How can one antibody surface suit greasy, polar and charged side chains at once? This site on a bacterial PadR-like transcriptional regulator mixes all three across its helices, strands and loops. Structures and shifts in binding alike are computed by a model that judges predicted interfaces, not measured.

Target: MTTARKDTDFLNGVPELLLLRLLARQPMHGYDLVQGIRLTTGGVLAFGEGSVYPVLHRLEAEGLVAGTREAVGGRTRVVYRIRPLGRKRLAAATSRWEQVAAAVAAALNGGGHAEPELG

Starting antibody Fv: VH: EVQLVQSGAEVKKPGSSVKVSCKASGGTSGINNISWVRQAPGQGLEWMGVIYPNFGVKNYAQKFQGRVTITADESTSTAYMELSSLRSEDTAVYYCARSLDIMGDLDSWGQGTLVTVSS VL: NFMLTQPHSVSESPGKTVTISCTRSSGSIGDDDIQWYQQRPGSAPTTVIYENKNRPSGVPDRFSGSIDSSSNSASLTISGLKTEDEADYYCQSSDKTKFQIVFGGGTKLTVL

Co-folded model of the target and the binder:
């Protein structure tokens, strides 16, 4: 039982969403994607390299992102870029996440009256 | 290859503030991952903070929390560091430096800006 | 945050080998990458080692970096020492959990 496995079990699908979101902002190499999730979520979400790289490789195999070797600052990196199909997947996944998050929040707020548009 | 060019030397009185600029040009561009590091005469390097404009995040060293403000203007590719409530011990050379990786090595440095605080 | 401790100074003759240590006060040296910078008088630092052992383009292969978990330290080794290697050397690491950069106190290398 590792932290990475626990995160994957609880947050299935979230690594893909966040990776596509980060890559929609700018191309990045894998190390920065791992750290970028931690940085942008204030440390609340931390997926290890063992969880992030398999997702990246799957996204690449599905044609959603592309990795290329680039020399940057005298150093060779595999830089990932989002592809048009990846942007389409991101839009759908974002919409789905918003729907699920609102539903869970409503369920947890039993006596509270948040009014997300359910649909 | 990115180049970082800083504003010129300044002489300040105790209690005042100083704002040092760092303009990025050349290379793959941008002011992403800019740290500020100072060095008092005859002393070691001291990290002050970092800004990640693309993520809307900045982090300061605890020692400078409350006195330092780091900002960036992406339209001019310029980062700024402002240090307030200056004291004589703030006399130092102030460097900006860029990393390609989040929390990676500082692979490109500005020329340094001498700030002298004297009465 | 953890601290990185370096000797204040080291000296050695041209052609010899010198090693500069960098000891981490808490946590494991292997938890976060170690960078090494060279700073000549009047100049900004430049990277000589990144990610524990990698040399940037243009850094001679006589510069090498290593990690030793038993002493919880990193080392910069300069072989075939040249008078041009006389400089201050800093190790640096990052606390990735707190997003803090930590520098060692610096080591003055004298080549006699």
């Amino acid at each position: 039982m590792t932290t990475a496995r626990k995160d994957t079990d609880f947050l299935n699908g979230v690594p893909e969403l966040l990776l596509l979101r980060l890559l929609a902002r700018q191309p990045m190499h894998g190390y920065d994607l791992v750290q970028g999730i931690r940085l942008t979520t204030g440390g609340v979400l931390a997926f290890g390299e063992g969880s992030v790289y398999p997702v990246l490789h799957r996204l690449e195999a599905e044609g959603l992102v592309a990795g290329t070797r680039e020399a940057v600052g005298g150093r060779t990196r595999v830089v990932y870029r989002i592809r048009p199909l990846g942007r389409k997947r991101l839009a759908a996944a974002t919409s789905r996440w918003e729907q699920v998050a609102a539903a869970v929040a409503a369920a947890l707020n039993g006596g509270g009256h948040a009014e997300p548009e359910l649909g | 290859e990115v180049q970082l060019v800083q504003s010129g030397a300044e002489v300040k009185k105790p209690g005042s503030s100083v704002k040092v600029s760092c303009k990025a040009s050349g290379g793959t561009s941008g002011i992403n991952n800019i740290s500020w590091v100072r060095q008092a005469p005859g002393q070691g390097l001291e990290w002050m903070g970092v800004i990640y404009p693309n993520f809307g995040v900045k982090n300061y060293a605890q020692k400078f929390q409350g006195r330092v403000t780091i900002t960036a203007d992406e339209s001019t590719s310029t980062a700024y560091m402002e240090l307030s409530s200056l004291r004589s011990e703030d006399t130092a050379v102030y460097y900006c430096a860029r990393s390609l990786d989040i929390m990676g090595d500082l692979d490109s440095w500005g020329q340094g800006t001498l700030v002298t605080v004297s009465s | 945050n953890f601290m990185l401790t370096q000797p204040h100074s080291v000296s050695e003759s041209p052609g010899k080998t010198v090693t500069i240590s960098c000891t981490r006060s808490s946590g494991s040296i292997g938890d976060d990458d170690i960078q090494w910078y060279q700073q000549r008088p009047g100049s900004a630092p430049t990277t000589v080692i990144y990610e524990n052992k990698n040399r940037p383009s243009g850094v001679p292969d006589r510069f090498s970096g290593s990690i030793d978990s038993s002493s919880n330290s990193a080392s910069l080794t300069i072989s075939g020492l040249k008078t041009e290697d006389e400089a201050d050397y800093y190790c640096q690491s990052s606390d990735k959990t707190k997003f803090q950069i930590v520098f060692g106190g610096g080591t003055k290398l004298t080549v006699l």

Binder residues are marked VH or VL, and unmarked residues are the target's. Numbering is sequential along each chain. Each variant is made from, and compared with, the best design so far, called the parent.

What does Y to F at VL position 50, in the framework, do?

Result: Predicted binding stays about the same. The tyrosine rests against R75, whereas phenylalanine finds no lasting contact, so that packing seems dispensable here.

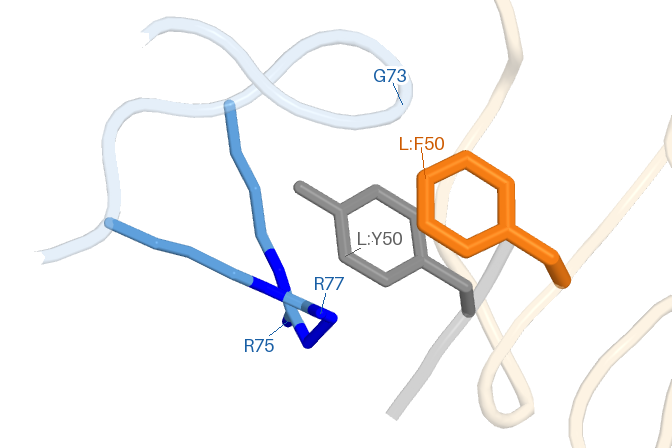
Y to F at VL position 50, old side chain gray and new orange, with target G73, R75 and R77 in blue. Here and below, any dashes link polar atoms that lie close in one sampled model; only those that persist from model to model count as bonds in the text.

What about K to L at VL position 96, in CDR-L3?

Result: The change is predicted to leave binding much as it is. Lysine grazes Y31, Q35 and R38; leucine makes a backbone hydrogen bond with R38, without evident benefit.

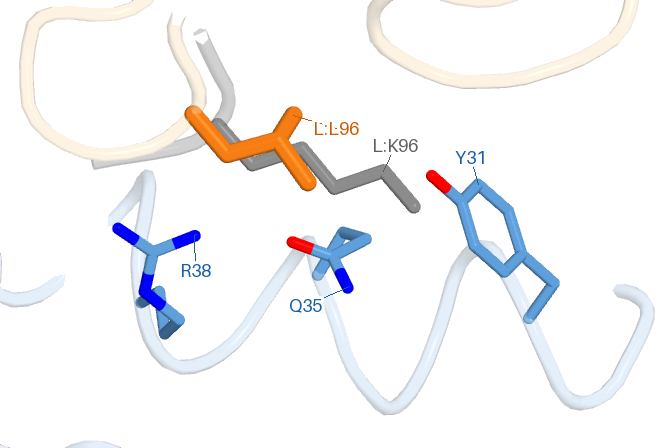
K to L at VL position 96, with Y31, Q35 and R38.

What follows from L to F at VH position 100, M to L at VH position 103 and D to E at VH position 107, all in CDR-H3?

Result: Modelled binding hardly moves. Phenylalanine covers V72 as leucine does, VH position 103 stays unengaged, and a faint contact between VH position 107 and R75 fades.

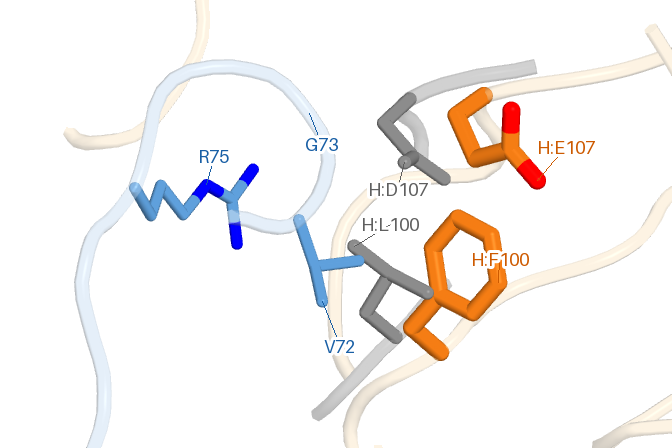
L to F at VH position 100 and D to E at VH position 107, with V72, G73 and R75.

How do Y to E at VH position 52, L to I at VH position 100 and F to R at VL position 99 fare?

Result: They are predicted to weaken binding greatly, and no reliable pose emerges. Both original aromatics lie against L39, so placing charges beside that leucine is a plausible cause, though no change is isolated.

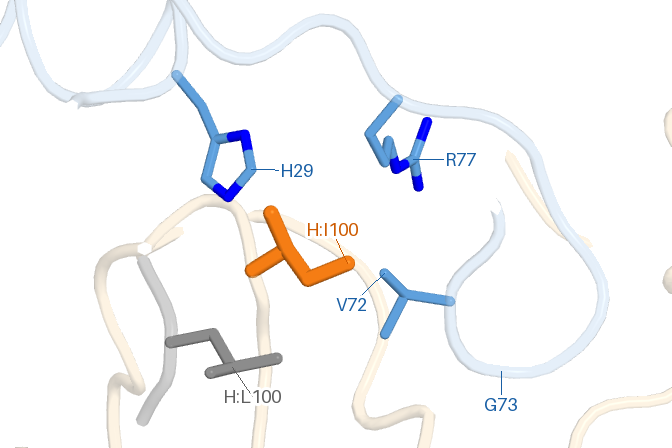
L to I at VH position 100, with H29, V72 and R77.

What happens with D to E at VH position 101, F to V at VL position 99 and I to L at VL position 101?

Result: Little difference in binding is predicted. The longer acid keeps the R77 salt bridge but trades the H29 hydrogen bond for packing. Valine holds L39 without reaching R38, and VL position 101 remains unengaged.

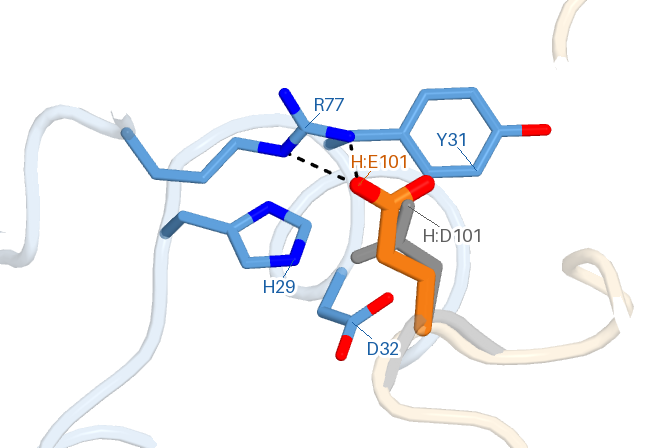
D to E at VH position 101, with H29, Y31, D32 and R77.

What comes of F to H at VH position 55 with L to I at VH position 100?

Result: The pair is predicted to impair binding, and the complex cannot be placed with confidence. In CDR-H2, VH F55 covers L22, M28, L39 and T40, a largely nonpolar patch that may suit histidine poorly. The isoleucine, shared with the earlier unplaced variant, could also be responsible.

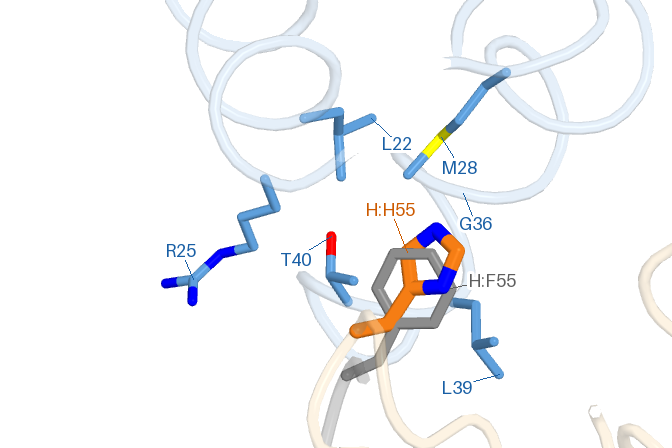
F to H at VH position 55, with L22, M28, L39 and T40.

What about N to L at VH position 32, I to V at VH position 102 and F to V at VL position 99?

Result: Expected binding is roughly level. VH position 32 stays out of contact. VH V102 keeps the backbone hydrogen bond to D32 and the Q35 contact but lets go of L39, while VL V99 loses R38.

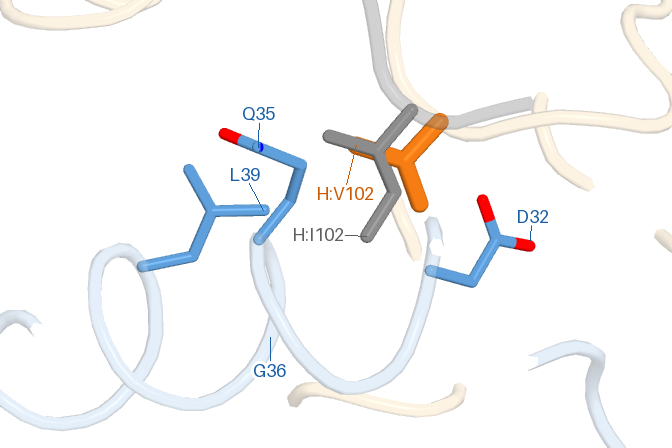
I to V at VH position 102, with D32, Q35 and L39.

What does I to V at VH position 34, in CDR-H1, do?

Result: Predicted binding is essentially unchanged, which fits a position where neither residue engages the target.

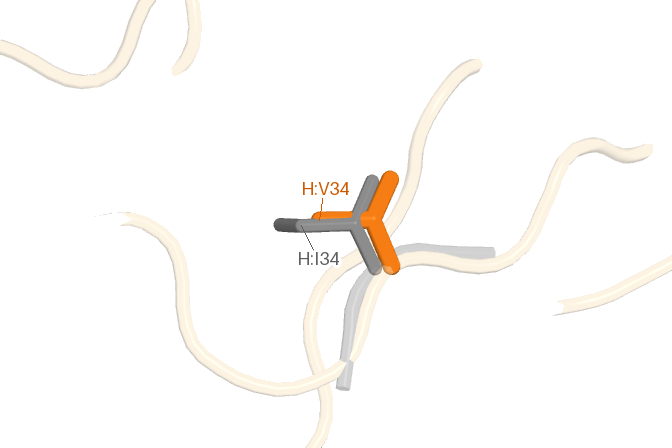
I to V at VH position 34, with no target residue near enough to draw.

How do I to Y at VH position 102, Y to Q at VL position 50 and K to W at VL position 96 fare?

Result: This variant is predicted to impair binding severely and yields no trustworthy pose. VH I102 sits against D32, Q35 and L39, and VL K96 skims the same helix. Bulky rings may crowd it, although the loss of VL Y50 beside R75 could contribute.

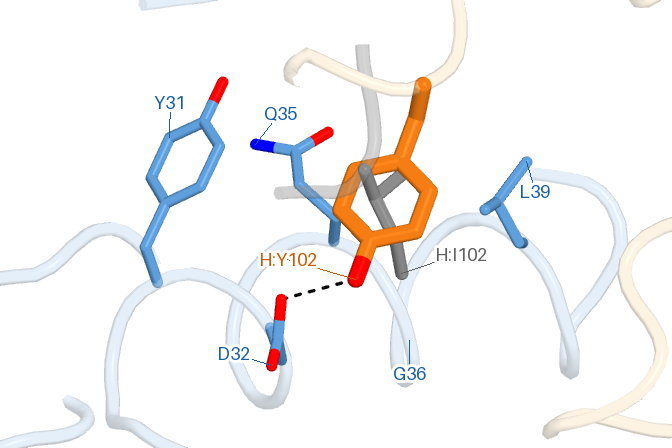
I to Y at VH position 102, with Y31, D32, Q35 and L39.

What follows from N to R at VH position 32, D to E at VH position 107 and D to Y at VL position 33?

Result: Together they are predicted to improve binding, and this variant becomes the parent. In CDR-L1, VL Y33 meets Y31, which the aspartate does not engage. VH R32 only brushes Q26, and VH E107, like its predecessor, grazes R75. The new aromatic contact is a likely but unproven contributor.

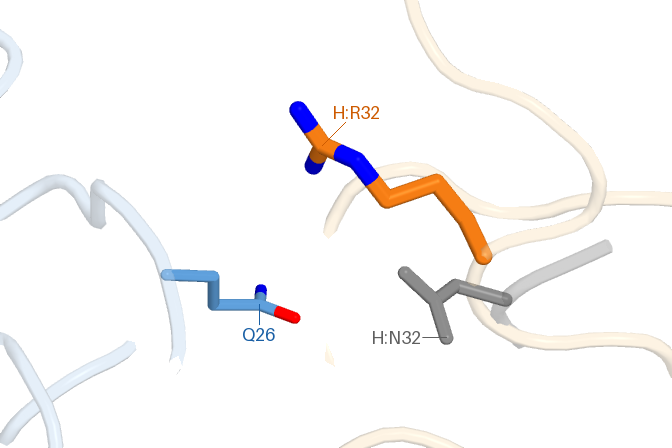
N to R at VH position 32, with Q26.

What does L to N at VH position 100 do?

Result: It is predicted to strengthen binding and is carried forward. Asparagine still touches V72, while VH E107 gains packing and a salt bridge with R75, and VL E51 regains its bridge to R77. The benefit may come from letting these charges settle into pairs.

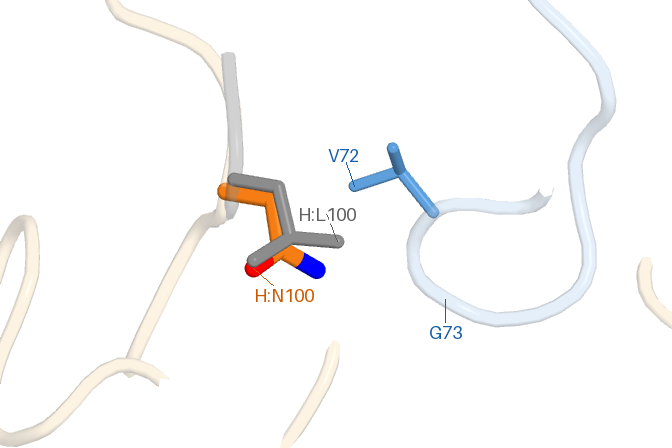
L to N at VH position 100, with V72 and G73.

What happens with R to G at VH position 32, Y to D at VL position 33 and F to V at VL position 99?

Result: The combination is predicted to weaken binding sharply. Glycine gives up light contacts with Q26 and P27, and aspartate loses Y31. Of the phenylalanine's partners, R38, L39, G42 and G43, valine retains only L39.

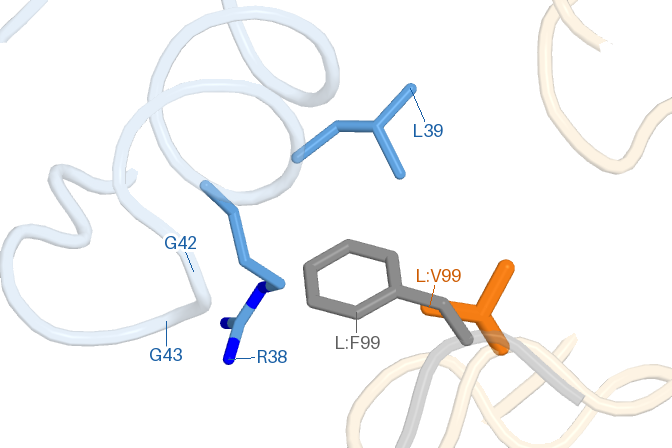
F to V at VL position 99, with R38, L39, G42 and G43.

And Y to D at VL position 33 with F to V at VL position 99, keeping VH R32?

Result: These are predicted to impair binding, though less steeply, which suggests that VH R32 is preferable to glycine. The Y31 contact disappears and valine scarcely reaches L39. Earlier variants tolerate this valine, so the missing tyrosine may matter more.

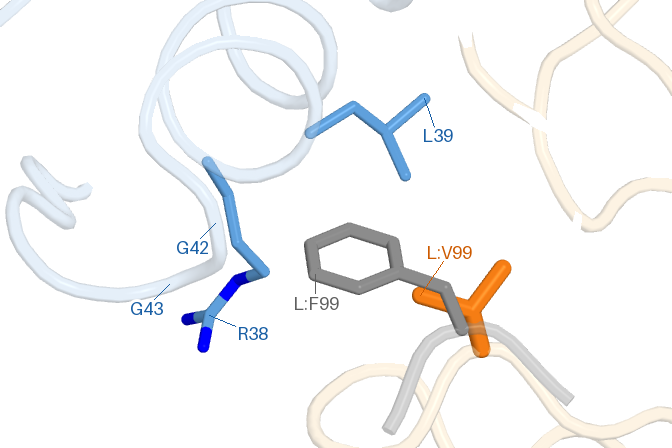
F to V at VL position 99, beside R38, L39, G42 and G43.

What comes of V to I at VH position 57 with N to F at VH position 100?

Result: The pair is predicted to improve binding, giving a new parent. The larger isoleucine extends from L39 to T40, and phenylalanine keeps V72. VH R32 now lies against Q26 and hydrogen-bonds to the P27 backbone, although VH E107 loses its salt bridge. Fuller nonpolar packing may explain the gain, but neither change can be credited alone.

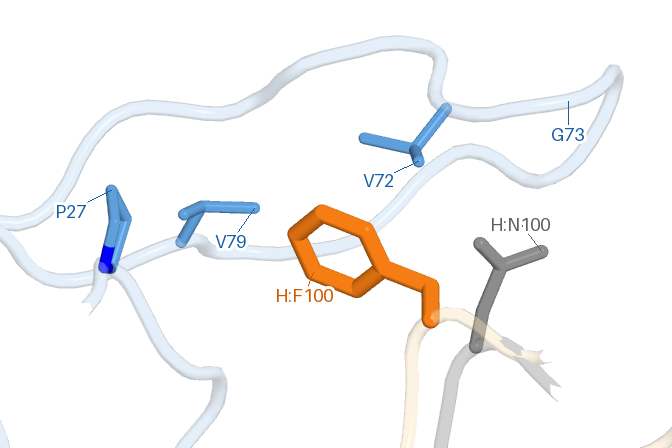
N to F at VH position 100, with P27, V72, G73 and V79.

What about D to G at VH position 105, E to M at VH position 107 and P to G at VL position 56?

Result: They are predicted to weaken binding by a wide margin. All three parent residues contact R75, VH D105 through a salt bridge, and none of the replacements does. VL E51 picks up a bridge to R75, apparently too little to compensate.

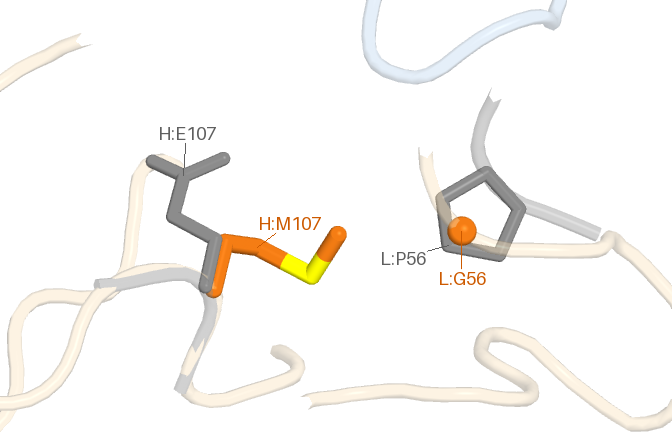
P to G at VL position 56 and E to M at VH position 107, with the old binder overlaid on the new pose and no target residue close enough to draw.

How do N to Q at VH position 54 and F to L at VL position 99 fare?

Result: Though conservative, they are predicted to impair binding heavily. Glutamine still touches Q26 but exchanges the hydrogen bond there for a backbone one with R25. Leucine loses R38, while VH R32 slips off Q26 and VH Y52 off L39, suggesting a wider disturbance of the fit.

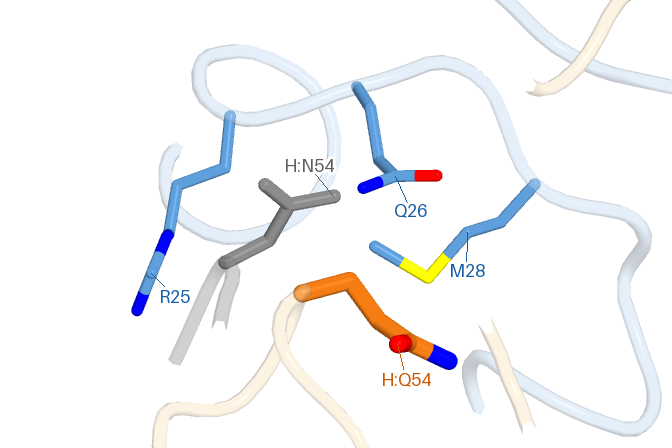
N to Q at VH position 54, with R25, Q26 and M28.

What does F to Y at VH position 100 do?

Result: Computed binding holds about steady, so the parent stays. Either ring rests on V72, and the hydroxyl adds no evident contact.

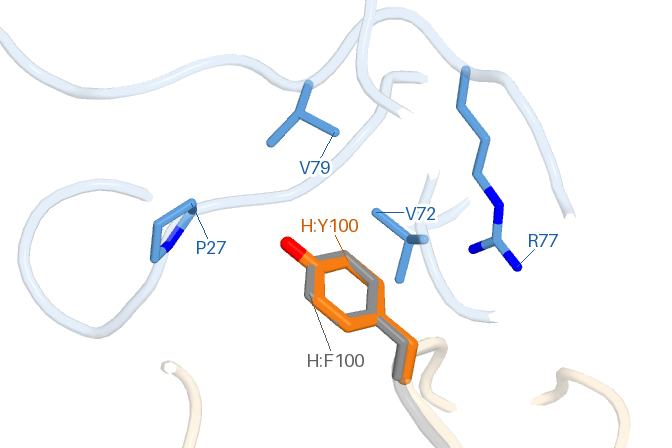
F to Y at VH position 100, with P27, V72, R77 and V79.

The best design overall carries VH R32, VH I57, VH F100, VH E107 and VL Y33, and is predicted to bind far better than the starting one.

Final design: VH: EVQLVQSGAEVKKPGSSVKVSCKASGGTSGIRNISWVRQAPGQGLEWMGVIYPNFGIKNYAQKFQGRVTITADESTSTAYMELSSLRSEDTAVYYCARSFDIMGDLESWGQGTLVTVSS VL: NFMLTQPHSVSESPGKTVTISCTRSSGSIGDDYIQWYQQRPGSAPTTVIYENKNRPSGVPDRFSGSIDSSSNSASLTISGLKTEDEADYYCQSSDKTKFQIVFGGGTKLTVL

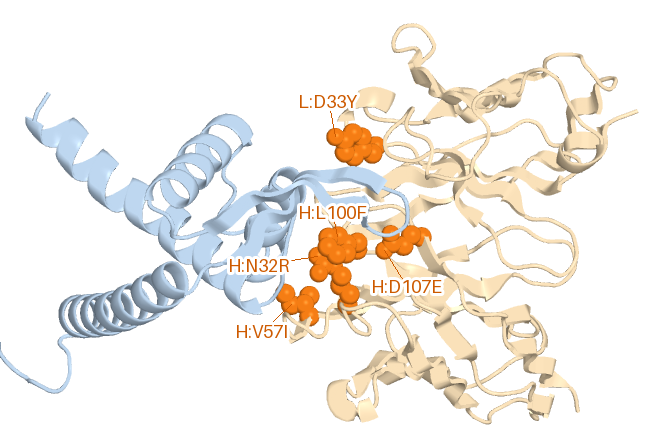
The final complex, target pale blue and binder pale orange, with side chains that differ from the start as orange spheres.

The predictions favor nonpolar cover for the patch around L22, M28, L39 and T40: aromatics at VH positions 52 and 55 and VL position 99, and branched aliphatics at VH positions 57 and 102. They also favor tyrosine at VL position 33 against Y31, and VH R32 and VH N54 as hydrogen-bonding partners around Q26 and P27. Acids suit the arginines, with VH D105 and VH E107 at R75, and VH D101 and VL E51 at R77. VH position 100 accepts varied side chains against V72.

The warnings come from combined changes and are therefore tentative. The predictions disfavor charged or more polar replacements on the nonpolar patch, bulky rings near Q35, stripping the acids from around R75, and losing VL Y33 or lengthening VH N54 while shrinking VL F99.